Changing an antibody against a HicA family toxin

The binder covers a stretch of beta strands, a short turn and the side of a helix on its target, a type II toxin-antitoxin system HicA family toxin from Phreatobacter sp. This surface mixes basic and small polar side chains with exposed leucine and tyrosine. All structures here, and all verdicts on whether binding rises, falls or holds, come from computation rather than measurement.

Target: MGRAAKLMAAARSGSSLSFRDFEALLAACGFRLRATSGSHRLWKHEGSGVKLSVQSDGKDAKRYQIRQFLAIVDTHDLTLDER

Starting antibody Fv: VH: QVQLPESGPRLVKPSETLSLTCSVSGESINNNEQYWTWIRQHPGKGLEWIGNIHFDGSTYYSPSLKTRLTISIDTSKNQFYLRLNSATAADTAVYYCARAKMEIVDDDDGWKYSIVWGQGTTVTVSS VL: DIVMTQSPLSLPVTPGEPASISCRSSQSLVNSNGDKNLDWYLQKPGQSPQLLIYLGSNLDSGVPDRFSGSGSGTYFTLKISRVEAEDVGVYYCMQNRQDPITFGQGTKVEIK

Modelled complex:
């Protein structure tokens, strides 16, 4: 199981992710970082055009933002780009 | 068209709480991309960013005001609020509510920080 | 906090002449992607601020091309090649490189 797949499994299990790991997971799902303003970071999935704004606050990703991400993955059938 | 009228008392006595309401129309406040923002402008001074709130209730406050500041949101009323405790004369200003978001300008790398401003309301802190 | 310092604070001009406003920041406004997190605003009398230039040098839609922005790092300049009467007001630089967002003190441009 590759690193991206382990991060996805952790996200789905409700485990904590560091913010860095959460953004790595976004990248692995085909999102690109498009804009940064202070602590706010706008990610866009180029294939679907869907956007997700996340905020860097401390070390861990916010659980609500992880849940938003998972809903997008499921709604748009996004896949991991494993390397 | 998004409109953001501010309302609340225009005169506040020192040590009392400054309270304002922003009533958002033309757009739902329940949106991931947008940050509902308060900005003020003191007479004869520059603009000062106060803080913002996201529809999920998470906030970020200017460090200089953080200890006195509360921003809250009511998605069912499409409103967000400013409370600034222990007001002093230094809090006399025009207060703007605003909608902020990072807006993608083109598909390559273009973006801008988009702010839609309210009309502003003057609040005076005086005996 | 990133401190933003504008110069001059007052700028009386004659219509048709050029104008230049500088903005200095206490830290670099260039992010890891190379974006220059510096915007310029104009607040005309009785109005809310309006965006002129974003990310250091890009003209916002509808802004006349007599306006231009330049600079990088900690020093940025807004130029008006020929000032018109409608250009009067207070000009602000704004940084969003780091929270909290901060503004310069403003430069009041007025006709002599």
């Amino acid at each position: 199981m590759g690193r991206a797949a382990k991060l996805m499994a952790a996200a789905r299990s409700g485990s904590s992710l560091s913010f860095r790991d959460f953004e790595a997971l976004l990248a692995a799902c085909g999102f690109r970082l498009r804009a940064t303003s202070g602590s706010h970071r706008l990610w866009k999935h180029e294939g679907s055009g869907v956007k997700l704004s996340v905020q860097s606050d401390g070390k861990d990703a916010k659980r609500y933002q992880i849940r938003q991400f998972l809903a997008i993955v499921d709604t748009h059938d996004l896949t991991l780009d494993e390397r | 068209q998004v409109q953001l009228p501010e309302s609340g008392p225009r005169l506040v006595k020192p040590s009392e709480t400054l309270s304002l309401t922003c009533s958002v129309s033309g757009e739902s406040i329940n949106n991931n991309e947008q940050y509902w923002t308060w900005i003020r402008q003191h007479p004869g001074k520059g603009l000062e960013w106060i803080g913002n709130i996201h529809f999920d209730g998470s906030t970020y406050y200017s460090p200089s005001l953080k200890t006195r500041l509360t921003i809250s949101i009511d998605t069912s009323k499409n409103q967000f609020y400013l409370r600034l405790n222990s007001a002093t004369a230094a809090d006399t200003a025009v207060y703007y509510c605003a909608r902020a978001k990072m807006e993608i300008v083109d598909d390559d790398d273009g973006w801008k920080y988009s702010i839609v401003w309210g009309q502003g309301t003057t609040v005076t802190v005086s005996s | 906090d990133i401190v933003m310092t504008q110069s001059p604070l007052s700028l009386p001009v004659t219509p048709g002449e050029p104008a230049s406003i500088s903005c200095r920041s206490s830290q670099s406004l260039v992010n890891s992607n190379g974006d220059k997190n510096l915007d310029w605003y104009l607040q005309k009398p009785g109005q809310s601020p309006q965006l002129l230039i974003y990310l250091g040098s890009n003209l916002d839609s509808g802004v006349p091309d007599r306006f231009s922005g330049s600079g990088s790092g900690t020093y940025f300049t807004l130029k008006i090649s020929r000032v018109e009467a409608e250009d009067v007001g207070v000009y602000y630089c704004m940084q969003n490189r780091q929270d909290p967002i901060t503004f310069g003190q403003g430069t009041k441009v007025e006709i002599k």

Positions are numbered sequentially along each chain. Each step changes the current lead, initially the starting antibody, and is compared with it.

Step 1. Q: Rate D to L at light-chain position 99: is it predicted to help, hurt or be neutral?
A: It is predicted to hurt badly. This CDR-L3 aspartate rests against target G38 and hydrogen-bonds to both the backbone and side chain of target S39. Leucine's side chain cannot make such bonds, which may be why the variant finds no reliable placement.

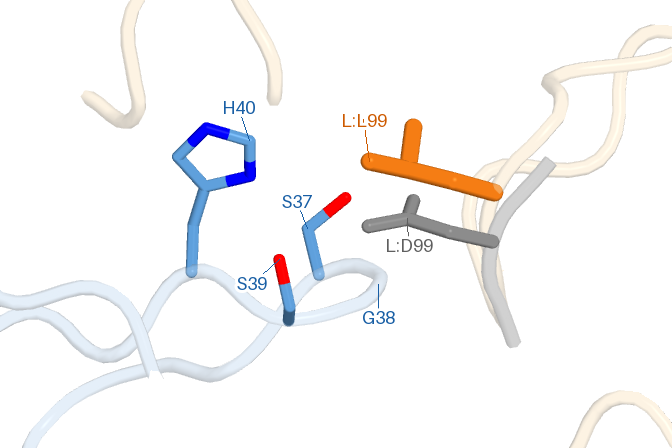
D to L at light-chain 99 near target G38 and S39, with the old side chain gray, the new one orange and target residues blue. In every panel, a dashed line is a polar contact in that particular model; only those that persist from model to model count as bonds in the text.

Step 2. Q: How would binding shift with Y to S at heavy-chain position 35 and F to G at heavy-chain position 55?
A: It would likely weaken. Y35, in CDR-H1, lies against target H40 and hydrogen-bonds to target S53, while F55, in CDR-H2, meets target Y64. Neither small replacement keeps a lasting contact, and the antibody sits differently. Lost bulk is a plausible cause at either position.

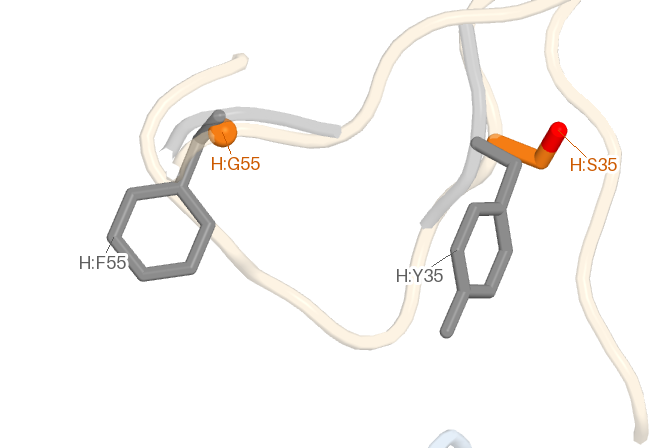
Y to S at heavy-chain 35 and F to G at 55, with the old binder overlaid on the new pose and no target residue near enough to draw.

Step 3. Q: After Y to Q at heavy-chain position 60 and D to L at light-chain position 99, how well does the antibody bind?
A: It is predicted to bind far less well, with no dependable docking. Heavy-chain Y60 only grazes target Q55. The light-chain leucine is damaging enough alone, so the glutamine's effect cannot be read.

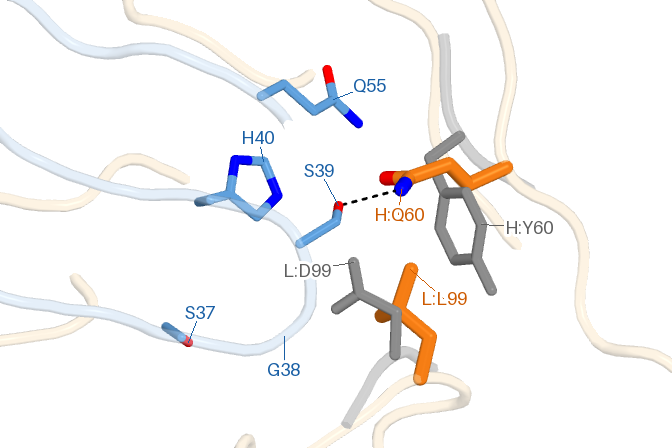
Y to Q at heavy-chain 60 and D to L at light-chain 99, with target G38, S39 and Q55.

Step 4. Q: Assume M to L at heavy-chain position 102. Is binding predicted to drop?
A: No, it is predicted to stay about level. This CDR-H3 methionine nestles against target A35, T36, S37, H40, R41 and L42. Leucine, similarly sized and hydrophobic, reaches the same residues. The current lead keeps methionine.

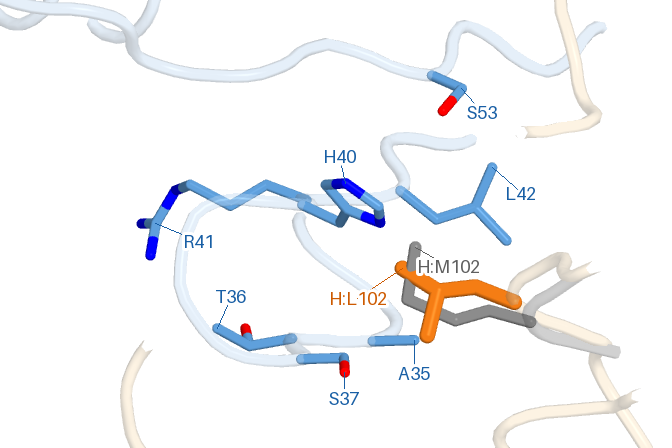
M to L at heavy-chain 102, among target A35, T36, H40 and L42.

Step 5. Q: Rate D to G at heavy-chain position 56 with I to D at heavy-chain position 104: is the predicted effect helpful, harmful or neutral?
A: It is very harmful in the prediction, and no clear pose emerges. D56, in CDR-H2, leans on target Y64. I104, in CDR-H3, lies against target R34, L42 and K44. Glycine removes the first side chain, and aspartate brings charge to a hydrophobic contact; either could be responsible.

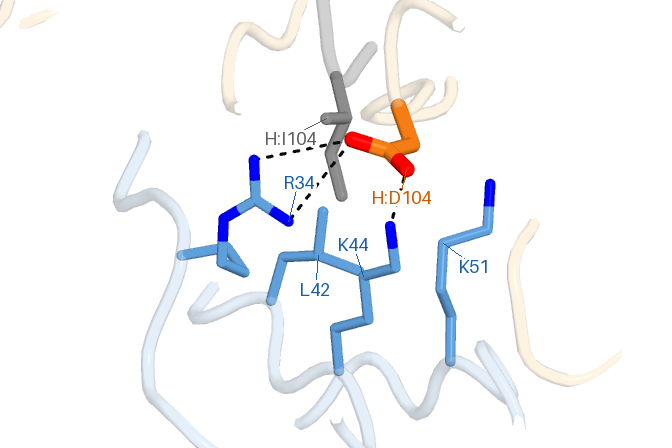
I to D at heavy-chain 104, with target R34, L42 and K44.

Step 6. Q: How would binding shift with D to F at heavy-chain position 56 and I to T at heavy-chain position 104?
A: It would likely weaken sharply, again without a trustworthy pose. Phenylalanine puts a bulky ring where aspartate meets target Y64. Threonine keeps isoleucine's branching but offers less nonpolar surface to target L42. The two effects cannot be separated.

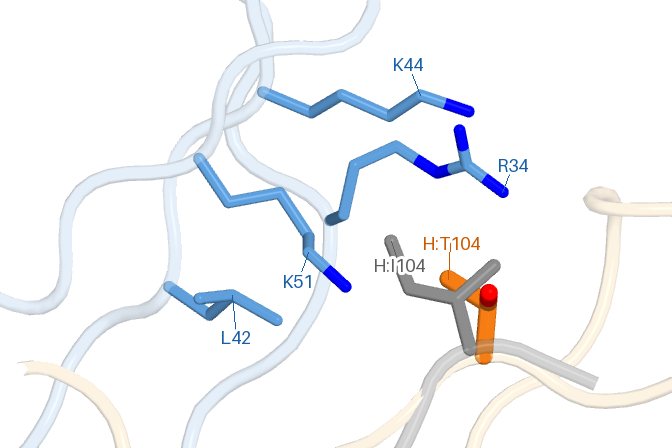
I to T at heavy-chain 104, overlaid on the earlier pose beside target R34, L42 and K44.

Step 7. Q: After D to Y at light-chain position 99, how well does the antibody bind?
A: It is expected to bind much less well, and its placement becomes uncertain. Tyrosine can hydrogen-bond, but its hydroxyl sits at the end of a large ring. Taken with leucine, this suggests that the target's turn at G38 and S39 suits a short, polar partner.

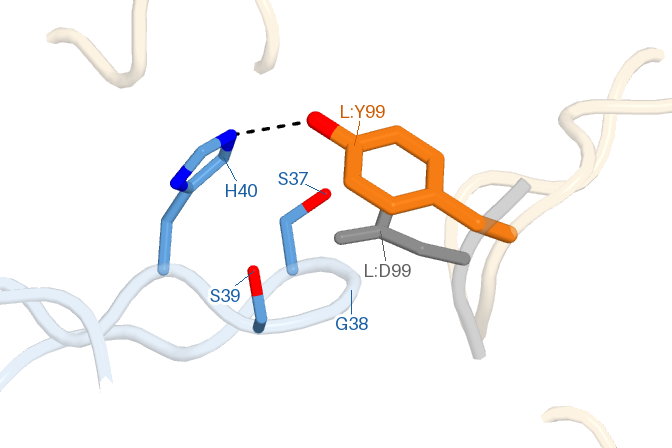
D to Y at light-chain 99, beside target S37 through H40.

Step 8. Q: Assume Y to K at heavy-chain position 35 and F to H at heavy-chain position 55. Is binding predicted to drop?
A: Yes, it is predicted to drop steeply, with no convincing arrangement. A flexible amine replaces the ring against target H40, and a smaller, more polar ring replaces the one against target Y64. Which matters more is unresolved.

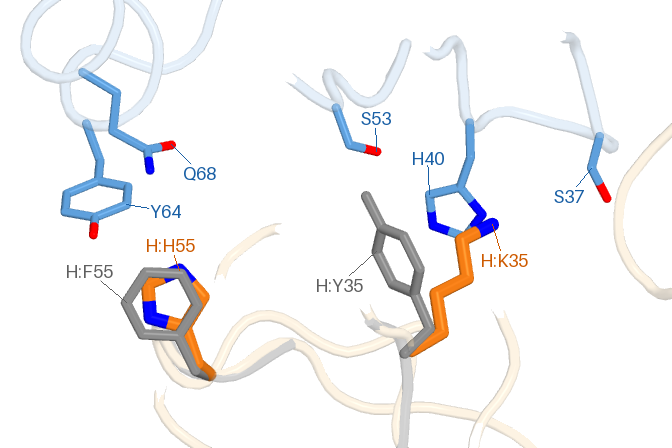
Y to K at heavy-chain 35 and F to H at 55, overlaid on the earlier pose with target H40, S53 and Y64.

Step 9. Q: Rate Y to F at heavy-chain position 35 with D to N at heavy-chain position 56: a predicted gain, a loss or neither?
A: It is a large predicted loss, leaving no reliable model of the complex. Both changes look mild, but phenylalanine lacks the hydroxyl that bonds to target S53, and asparagine removes a negative charge beside target Y64. Either polar feature may matter in this background.

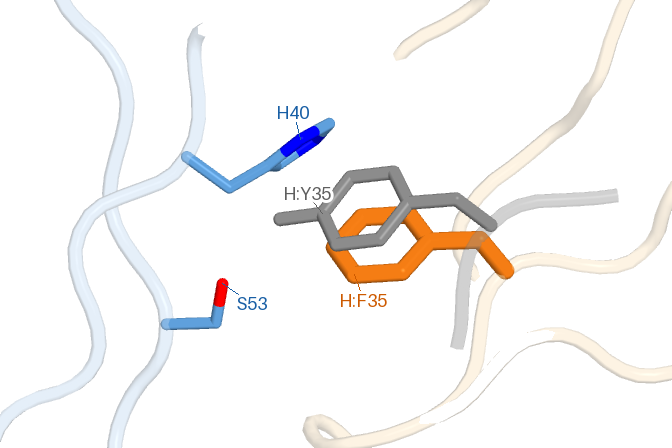
Y to F at heavy-chain 35, with target H40 and S53.

Step 10. Q: How would binding shift with E to F at heavy-chain position 33 and M to L at heavy-chain position 102?
A: It would probably strengthen, and this variant becomes the current lead. E33, in CDR-H1, forms a salt bridge with target K51; phenylalanine gives that up and spreads across target L42, K51, L52 and S53. Leucine keeps methionine's contacts and is neutral alone, so the ring's broader packing likely explains the gain. Heavy-chain W111 and light-chain N31 and N33 also gain hydrogen bonds to the target strand, while light-chain D99 loosens from target G38.

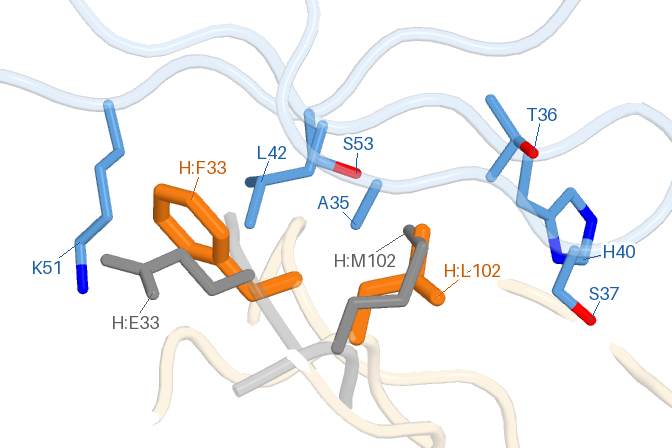
E to F at heavy-chain 33 and M to L at 102, with target H40, L42, K51 and S53.

Step 11. Q: After L to P at heavy-chain position 102 and N to H at light-chain position 96, how well does the antibody bind?
A: It is predicted to bind far less well. Of leucine's broad patch, proline retains only target H40, and heavy-chain W111 and light-chain N33 lose their bonds to the target backbone. Histidine, in CDR-L3, keeps asparagine's contacts with target S37 and G38 and adds a backbone hydrogen bond. The contacts make proline the likelier cause.

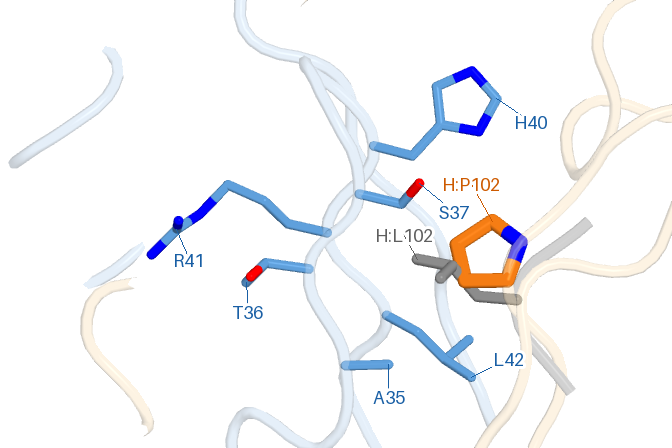
L to P at heavy-chain 102, with target A35, T36, H40 and L42.

Step 12. Q: Assume H to Q at heavy-chain position 54. Is binding predicted to drop?
A: No, it is predicted to rise, and the change joins the current lead. This CDR-H2 histidine hydrogen-bonds to target Y64, whereas glutamine merely brushes target Q55 and K62. Its own contacts do not explain the gain. The benefit may be indirect, as heavy-chain N32 settles against target Y64 and heavy-chain D109 gains a salt bridge with target R34.

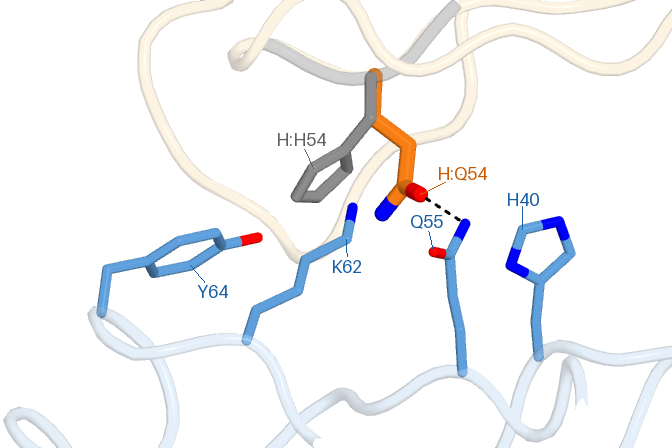
H to Q at heavy-chain 54, with target Q55, K62 and Y64.

Step 13. Q: Rate Y to R at heavy-chain position 35 with Y to L at heavy-chain position 113: are they predicted to help, hurt or be neutral?
A: They are predicted to help, and both enter the current lead. By now Y35 only rests against target H40. Arginine keeps that contact and adds a hydrogen bond to target Q55, perhaps because its flat, polar tip can do both. In CDR-H3, leucine has only a faint contact with target S37, where tyrosine sat closely, and heavy-chain D109 loses its bridge to target R34. Neither change is tested alone, so the credit stays with the pair.

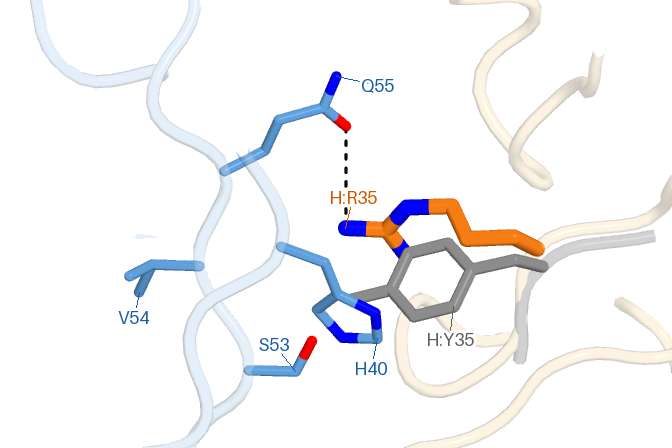
Y to R at heavy-chain 35, with target H40, S53 and Q55.

Step 14. Q: How would binding shift with N to H at light-chain position 96?
A: It would probably not shift much, so the current lead keeps asparagine. Histidine preserves the contacts with target S37 and G38 and adds hydrogen bonds to target S37, while light-chain D99 slips from target G38. This tolerance further implicates proline in step 11, though the background differs.

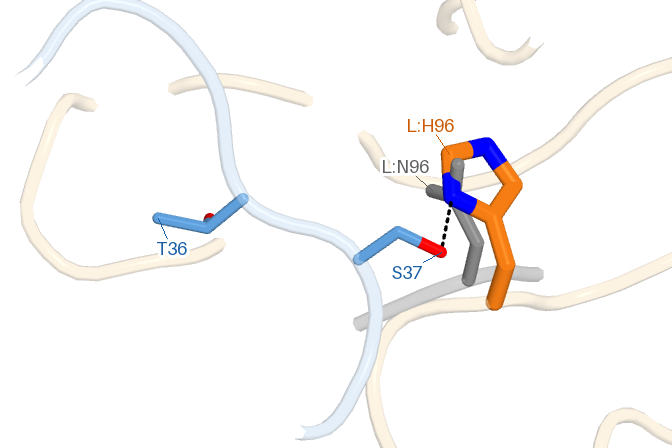
N to H at light-chain 96, beside target T36 and S37.

Step 15. Q: After F to Y at heavy-chain position 55, how well does the antibody bind?
A: Probably about as well as before, and phenylalanine stays. Its close contact with target Y64 gives way to tyrosine's light touch on target Y64 and Q68. Heavy-chain D56 gains a hydrogen bond to target Y64, which may compensate.

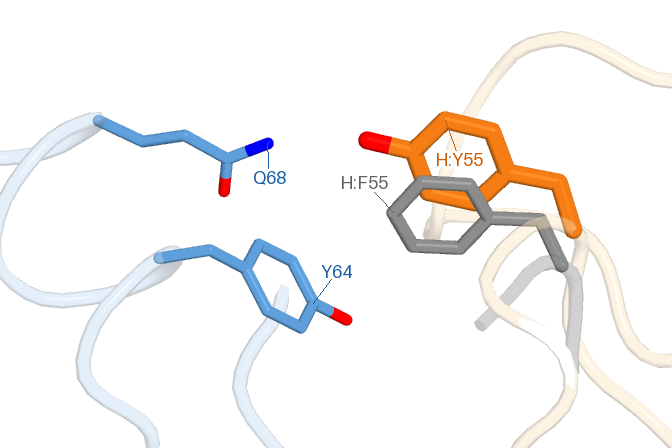
F to Y at heavy-chain 55, beside target Y64 and Q68.

Step 16. Q: Assume L to H at heavy-chain position 102 and N to D at light-chain position 96. Is binding predicted to drop?
A: Yes, a large drop is predicted, with no settled pose. Histidine brings a polar ring to leucine's patch on target A35, T36, H40 and L42, and aspartate adds charge beside target S37 and G38. Either could be the cause.

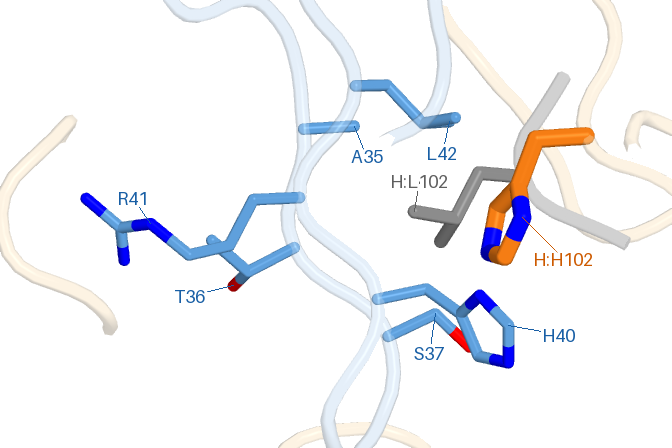
L to H at heavy-chain 102, with target A35, T36, H40 and L42.

The best design overall comes from step 13, with a confidently modelled interface and predicted binding far above the start. Its changes are all heavy-chain: E to F at 33, Y to R at 35, H to Q at 54, M to L at 102 and Y to L at 113.

Final antibody: VH: QVQLPESGPRLVKPSETLSLTCSVSGESINNNFQRWTWIRQHPGKGLEWIGNIQFDGSTYYSPSLKTRLTISIDTSKNQFYLRLNSATAADTAVYYCARAKLEIVDDDDGWKLSIVWGQGTTVTVSS VL: DIVMTQSPLSLPVTPGEPASISCRSSQSLVNSNGDKNLDWYLQKPGQSPQLLIYLGSNLDSGVPDRFSGSGSGTYFTLKISRVEAEDVGVYYCMQNRQDPITFGQGTKVEIK

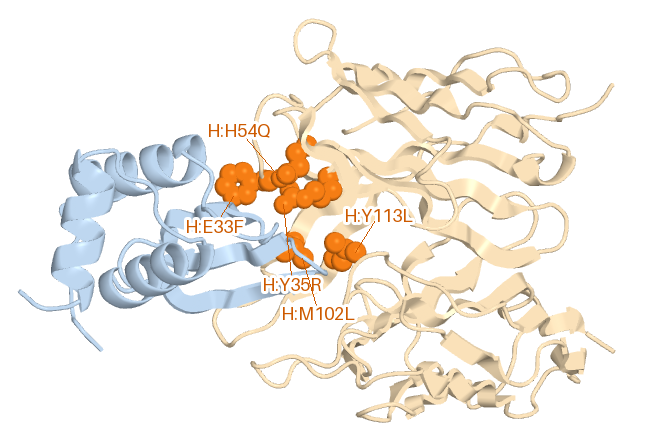
The final complex, with the target pale blue, the binder pale orange and side chains that differ from the start as orange spheres.

The predictions favor hydrophobic cover over the target's strands: phenylalanine at heavy-chain 33 across target L42, K51 and S53, leucine or methionine at heavy-chain 102, and the retained heavy-chain I104 and W111. Toward the helix, they favor phenylalanine or tyrosine at heavy-chain 55 near target Y64, alongside heavy-chain D56, which forms a salt bridge with target K62 in the final model.

Around this they favor well-placed polar groups. Light-chain 99 needs its aspartate at target S39, and light-chain 96 accepts asparagine or histidine at target S37. Heavy-chain Q54 and R35, the latter tested only with L113, both end up hydrogen-bonded to target Q55.

The clearest changes to avoid are leucine and tyrosine at light-chain 99. On evidence from paired changes only, the predictions also disfavor these heavy-chain choices: proline or histidine at 102, aspartate or threonine at 104, serine, lysine or phenylalanine at 35, glycine or histidine at 55, and replacing the aspartate at 56.